Researcher: The target is a bacterial GDP-mannose pyrophosphatase: MPKKLLSREEVPFAEAGENTFGLAIVKEVWEMDRREKTYWKYSLPNTVQIFALTTEGQIIAISEFQPGVGADYLHLPGETMEQGETPLEAATRGLVEETGYEAGPLKLLSSILENSGRSDRLVHIVLITDCKKSKEEAEKGIKTVLLPPSEFWNRLMQYFGTNPDCKNGGGNTLKATTLAFQALDLLRP

The starting design is a 67-residue minibinder: SFREREQAVDEIIGAIDEMNELVQELEDDDEDDEELEDELEKIFLKPVREIVERYKERMKRKEEEEQ

Predicted starting complex, target first:
Amino acid sequence: MPKKLLSREEVPFAEAGENTFGLAIVKEVWEMDRREKTYWKYSLPNTVQIFALTTEGQIIAISEFQPGVGADYLHLPGETMEQGETPLEAATRGLVEETGYEAGPLKLLSSILENSGRSDRLVHIVLITDCKKSKEEAEKGIKTVLLPPSEFWNRLMQYFGTNPDCKNGGGNTLKATTLAFQALDLLRP
Amino acid sequence: SFREREQAVDEIIGAIDEMNELVQELEDDDEDDEELEDELEKIFLKPVREIVERYKERMKRKEEEEQ
């Protein structure tokens, strides 16, 4: 039988002016299977994951300390989209801010639901080729690491072998890398 | 940084997941207890506020240390 939304409300959780995340907490009540079901959801600004290559074909990765692991961890550059910004604009800005590289040609590969069970938030996967370094990284604590594709893949698989992280940047890194390798015709059948 | 922000987001998602799991259990028992559900909302929304405030304090502290 059809599912019917009975109510939806944004539930306050912080005082005015204190929500720096752009976070909304949403409570919905649905009628399904002749029962009421309550779902708690969240809304957040979309993000981009940046798969960027230098003119020499090396992946522009970053290394940043992750307190949950207690070590430096290899990531792709990323950024939160600002209001009114397109995914490609956010990717260009994030690449420069985190790595100091200027973007060459950009292509939106996919827009992926981060958590379809709890949110409609998207992660946009952006491929950027022919990137050239023009300035130093703007953010302290981030170190740029250039890797050939095979070494990047091997390091990513090593994380899965010892302590895989599927909830955070680790899962999005894997998704972005897979899509980018497919687009670059680097996947081995 | 972007990843520090996303780590705070992960904590918030965790709190929301716990709330959904408990609410699901109450609804599966067919217990009509609106007062209990209201109390659970308060319990789980508090951690969300605390996570946001902790992140804000950390960012303010880092900004001050760079001066």

How does it sit on the target?

Modeller: All structures and binding outcomes here are computed predictions, not measurements. The binder has two helices. The first runs from Phe2 and Arg3, near target Gly78 and Glu64, past target Tyr42 and Trp40 to target Thr38. The second lies against target Trp40, Phe13 and Phe21.

Researcher: Binder Leu45, in the second helix, only grazes target Val11, Pro12, Phe13, Ile25 and Trp40. True or false: with L45W, the binder no longer binds as well as the starting design.

Modeller: True, it is predicted to bind less well, so leucine stays. Tryptophan rests against all of those but Pro12, while binder Glu41 loses its salt bridge to target Lys27. The bulky ring may displace neighbouring contacts.

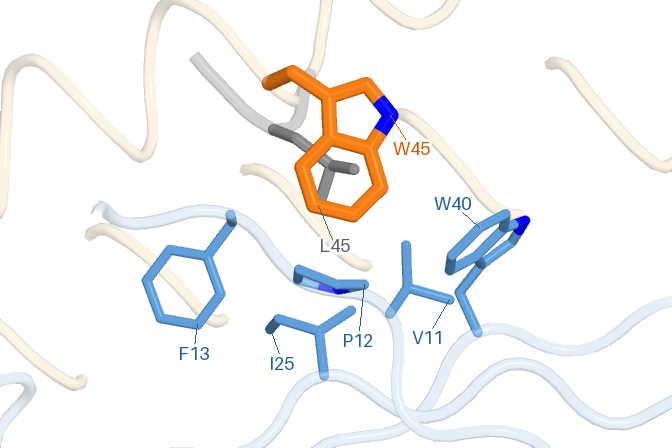
L45W, with the old side chain gray, the new one orange, and target Val11, Pro12, Phe13, Ile25 and Trp40 blue. These views use one predicted model apiece and draw its polar contacts as dashes; the text counts only contacts that most of the models share.

Researcher: Binder Arg3 touches target Ile62 and His75, forms salt bridges with Glu64 and Glu98, and hydrogen-bonds to the Leu76 backbone. Assess whether R3N damages binding.

Modeller: It does; predicted binding suffers, and arginine stays. Asparagine reaches only target Glu64, with a hydrogen bond. Losing both length and charge beside these acidic residues probably explains the cost here.

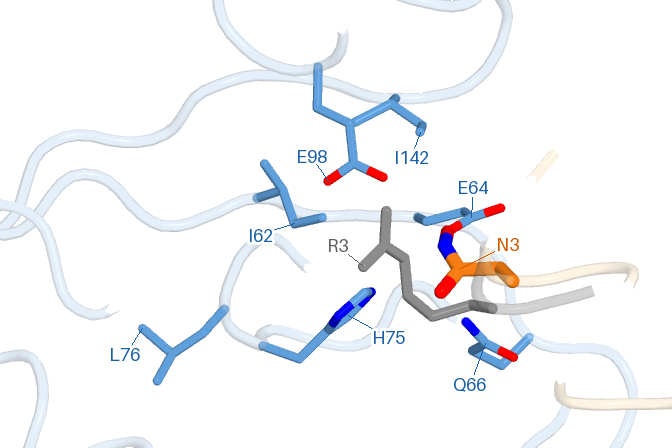
R3N beside target Ile62, Glu64, His75, Leu76 and Glu98.

Researcher: Binder Phe2 lies against target Thr47, Gly78 and Glu79. Is F2A worth synthesizing if my goal is tighter binding?

Modeller: No, it is predicted to bind far worse and is dropped. Alanine makes no lasting target contact, and binder Arg3 loses its salt bridge to target Glu98. A large side chain here seems to anchor the start of the helix.

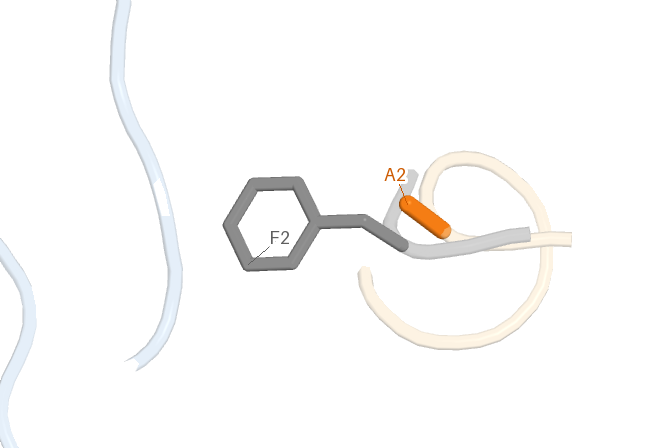
F2A, with the old binder laid onto the new pose and no target residue close enough to draw.

Researcher: Binder Ile13, midway along the first helix, leans on target Tyr42. True or false: with I13D, binding falls below that of the starting design.

Modeller: False; it is predicted to bind better, and becomes the best design so far. Aspartate stays against target Tyr42, hydrogen-bonds to it and forms a salt bridge with target Arg118. A carboxylate likely suits that hydroxyl and positive charge better than a hydrocarbon does.

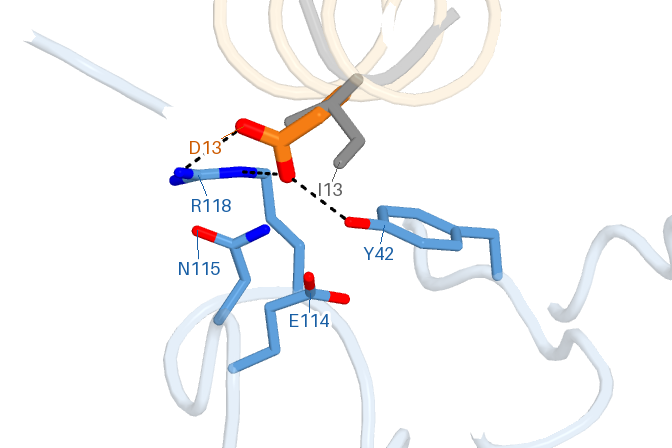
I13D among target Tyr42, Glu114, Asn115 and Arg118.

Researcher: Binder Glu27, late in the first helix, touches target Lys37 and hydrogen-bonds to Thr38 and, through its own backbone, Arg35. Assess whether adding E27Q damages binding.

Modeller: It doesn't; modelled binding is stable, but without a gain the mutation is not kept. Glutamine preserves the hydrogen bonds, suggesting that the charge is dispensable.

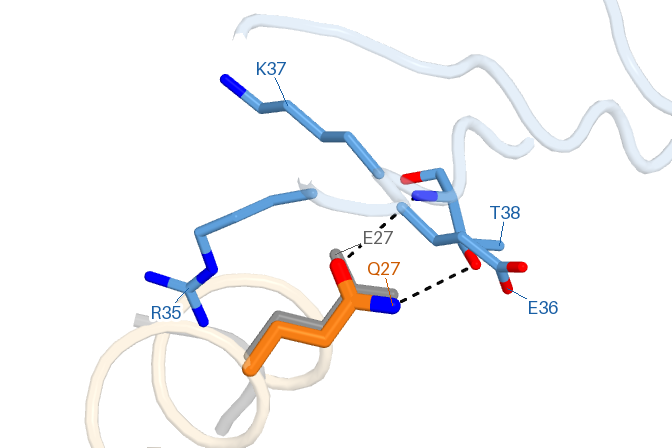
E27Q beside target Arg35, Glu36, Lys37 and Thr38.

Researcher: Binder Ile16, in the first helix, meets target Trp40, Tyr42 and Arg118. Is I16V worth making for tighter binding?

Modeller: Yes, likely so: predicted binding improves, and I16V joins I13D in the best design so far. Valine keeps those contacts and adds target Lys41, while binder Leu40 reaches target Trp40 and binder Phe44 reaches target Ile25. The smaller side chain may let both helices settle closer.

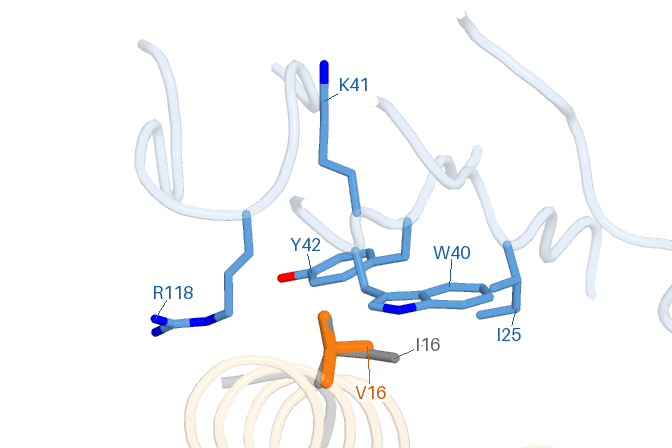
I16V among target Ile25, Trp40, Lys41, Tyr42 and Arg118.

Researcher: Binder Val52, in the second helix, rests on target Phe21. True or false: with V52L, the binder falls short of the best design so far.

Modeller: False; it is expected to bind about as well, so valine stays. Leucine reaches target Phe13 as well as Phe21, but the extra hydrophobic contact brings no evident benefit.

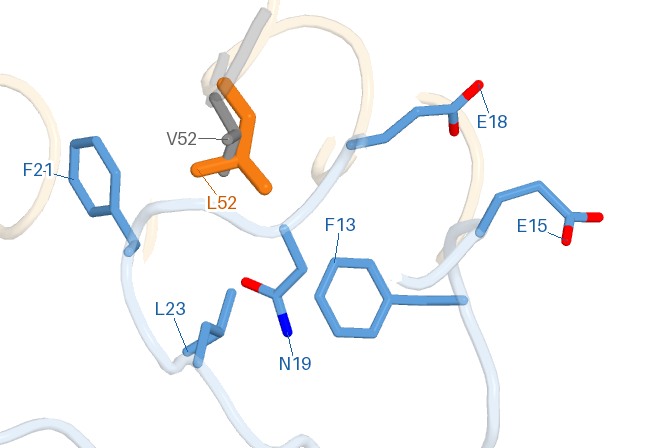
V52L near target Phe13, Phe21 and Leu23.

Researcher: Binder Asp17, in the first helix, has a salt bridge to target Arg118. Assess whether reversing its charge with D17K damages binding.

Modeller: It doesn't; predicted binding holds level, and aspartate is retained. Lysine still touches target Arg118 without the salt bridge, and binder Asp13 loses a hydrogen bond to target Asn115. The flexible lysine may hold its charge away from the arginine.

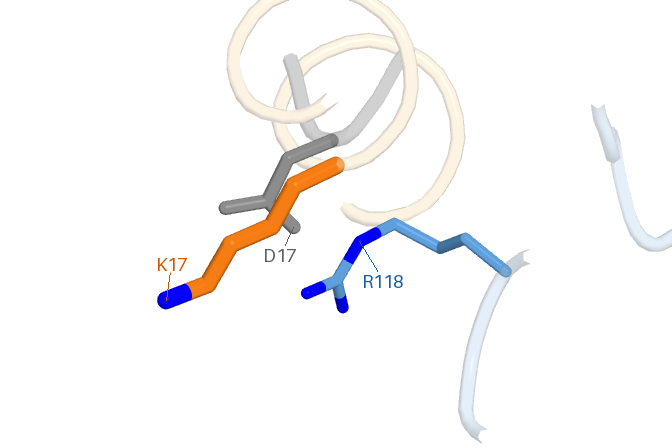
D17K beside target Arg118.

Researcher: In the best design so far, binder Arg3 touches target Ile62 and His75 and pairs with Glu64 and Glu98. Is R3N worth synthesizing on this background?

Modeller: Probably not; computed binding looks unchanged, so arginine stays. Asparagine now hydrogen-bonds to target His75 as well as Glu64. That bond, or the support of I13D and I16V, may explain why the earlier penalty disappears.

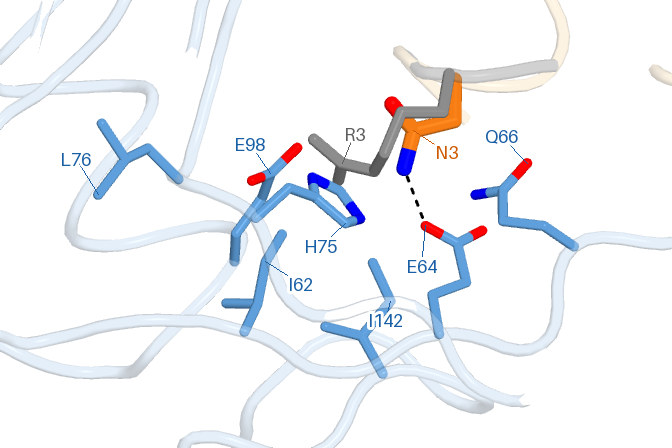
R3N near target Ile62, Glu64, His75 and Glu98.

Researcher: Binder Phe2 still sits against target Thr47, Gly78 and Glu79. True or false: F2M weakens binding.

Modeller: False; it is predicted to bind about equally, and phenylalanine stays. Methionine covers the same target residues, which alanine could not, so hydrophobic bulk seems to matter more than an aromatic ring.

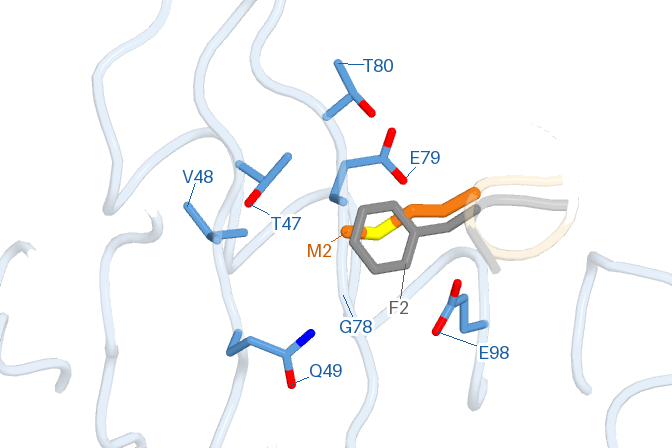
F2M against target Thr47, Gly78 and Glu79.

Researcher: Assess whether F2L, replacing that same ring against target Thr47, Gly78 and Glu79, damages binding.

Modeller: It doesn't; modelled binding is steady, though leucine is not carried forward. It too keeps those contacts, supporting the idea that a sizeable nonpolar side chain suffices.

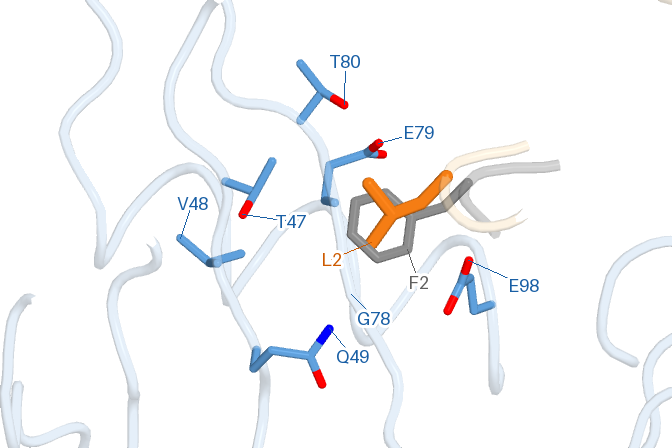
F2L against target Thr47, Gly78 and Glu79.

Researcher: Binder Asp17 lies along target Arg118 and pairs with its charge. Is D17I worth making for tighter binding?

Modeller: Probably not; predicted binding hardly moves, and aspartate stays. Isoleucine touches target Arg118 but cannot form the salt bridge. As with lysine, that bridge appears expendable, perhaps because binder Asp13 already pairs with the same arginine.

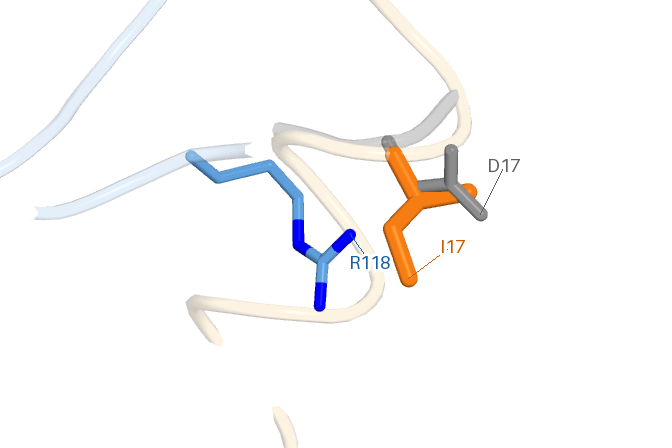
D17I beside target Arg118.

Researcher: Binder Gln7, early in the first helix, hydrogen-bonds to target Gln66. True or false: with Q7F, the binder no longer binds as well.

Modeller: False; expected binding is about the same, and glutamine stays. Phenylalanine finds no stable partner on the target, so the lost hydrogen bond probably contributes little.

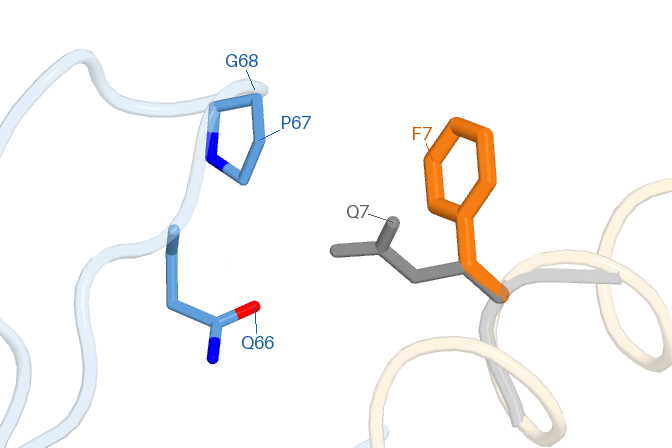
Q7F near target Gln66, Pro67 and Gly68.

Researcher: Binder Arg3 retains its salt bridges to target Glu64 and Glu98, beside Ile62 and His75. Assess whether R3H damages binding.

Modeller: It doesn't; computed binding is stable, and arginine remains. Histidine touches target Ile62 and hydrogen-bonds to Glu98. On this background, polar contacts apparently can stand in for the salt bridges.

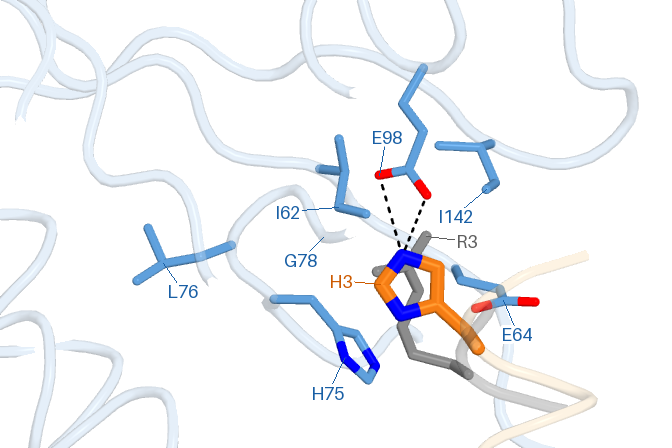
R3H among target Ile62, Glu64, His75 and Glu98.

Researcher: Binder Glu53, in the second helix, sits near target Glu15, which is also negative. Is E53D worth synthesizing for tighter binding?

Modeller: Probably not; the prediction is essentially unchanged, so glutamate stays. Aspartate meets target Ala16 and hydrogen-bonds to its backbone. It keeps the negative charge, which may limit any benefit.

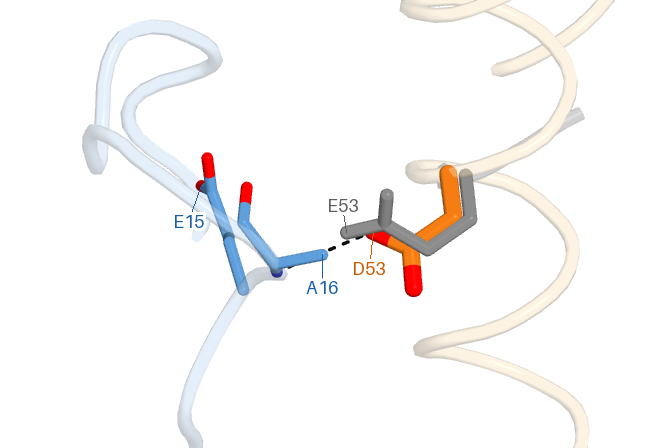
E53D beside target Glu15 and Ala16.

Researcher: Binder Tyr55, further along that helix, leans on target Phe21. True or false: Y55F binds less well than the best design so far.

Modeller: False; it is modelled to bind about as well, and tyrosine stays. Phenylalanine keeps the contact with target Phe21, suggesting that the hydroxyl adds little.

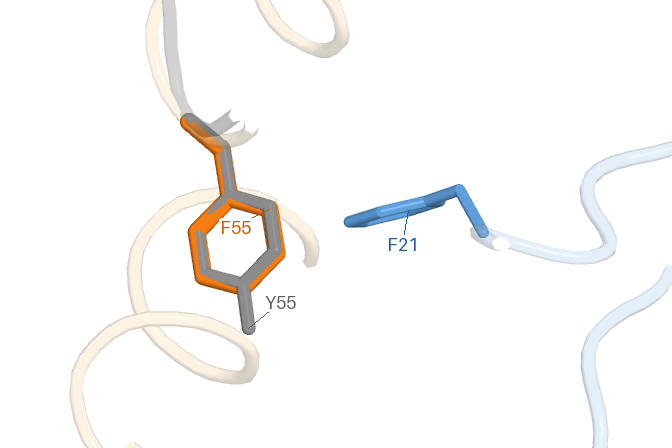
Y55F beside target Phe21.

Researcher: Binder Gln24, in the first helix, only brushes target Lys37. Assess whether Q24R damages binding.

Modeller: It doesn't; predicted binding stays level, and the mutation is not kept. Arginine hydrogen-bonds to the backbone of target Thr38 and rests against Tyr39. The contacts don't explain why no gain follows.

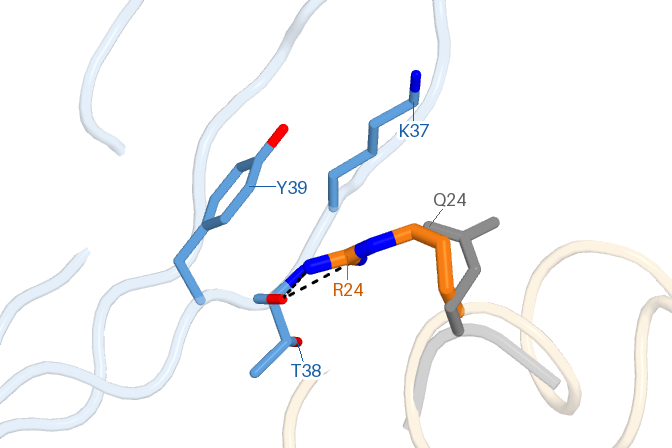
Q24R beside target Lys37, Thr38 and Tyr39.

Researcher: Which design comes out best overall?

Modeller: The I13D/I16V variant, predicted to bind far better than the start, with a confidently modelled interface: SFREREQAVDEIDGAVDEMNELVQELEDDDEDDEELEDELEKIFLKPVREIVERYKERMKRKEEEEQ

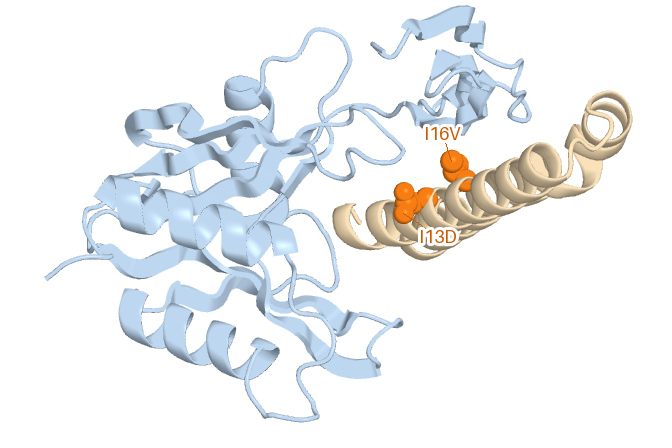
The whole final complex, with the target pale blue, the binder pale orange and the I13D/I16V side chains as orange spheres.

Researcher: What does this target want from a binder?

Modeller: The predictions favor a large hydrophobic side chain at binder position 2, against target Thr47, Gly78 and Glu79; phenylalanine, methionine and leucine all serve. They favor aspartate at binder position 13, facing target Tyr42 and Arg118, and the compact valine over isoleucine at binder position 16, beside target Trp40. Arginine is the safest choice at binder position 3, although asparagine and histidine match it once I13D/I16V is present.

The second helix supplies nonpolar contacts to target Phe13, Phe21, Ile25 and Trp40. Binder positions 7, 17, 24, 27, 52, 53 and 55 tolerate the mutations tried without a predicted gain, so an added contact alone is a poor guide. The predictions argue against tryptophan at binder position 45, asparagine at position 3 in the otherwise unchanged starting design and, most strongly, shrinking position 2 to alanine.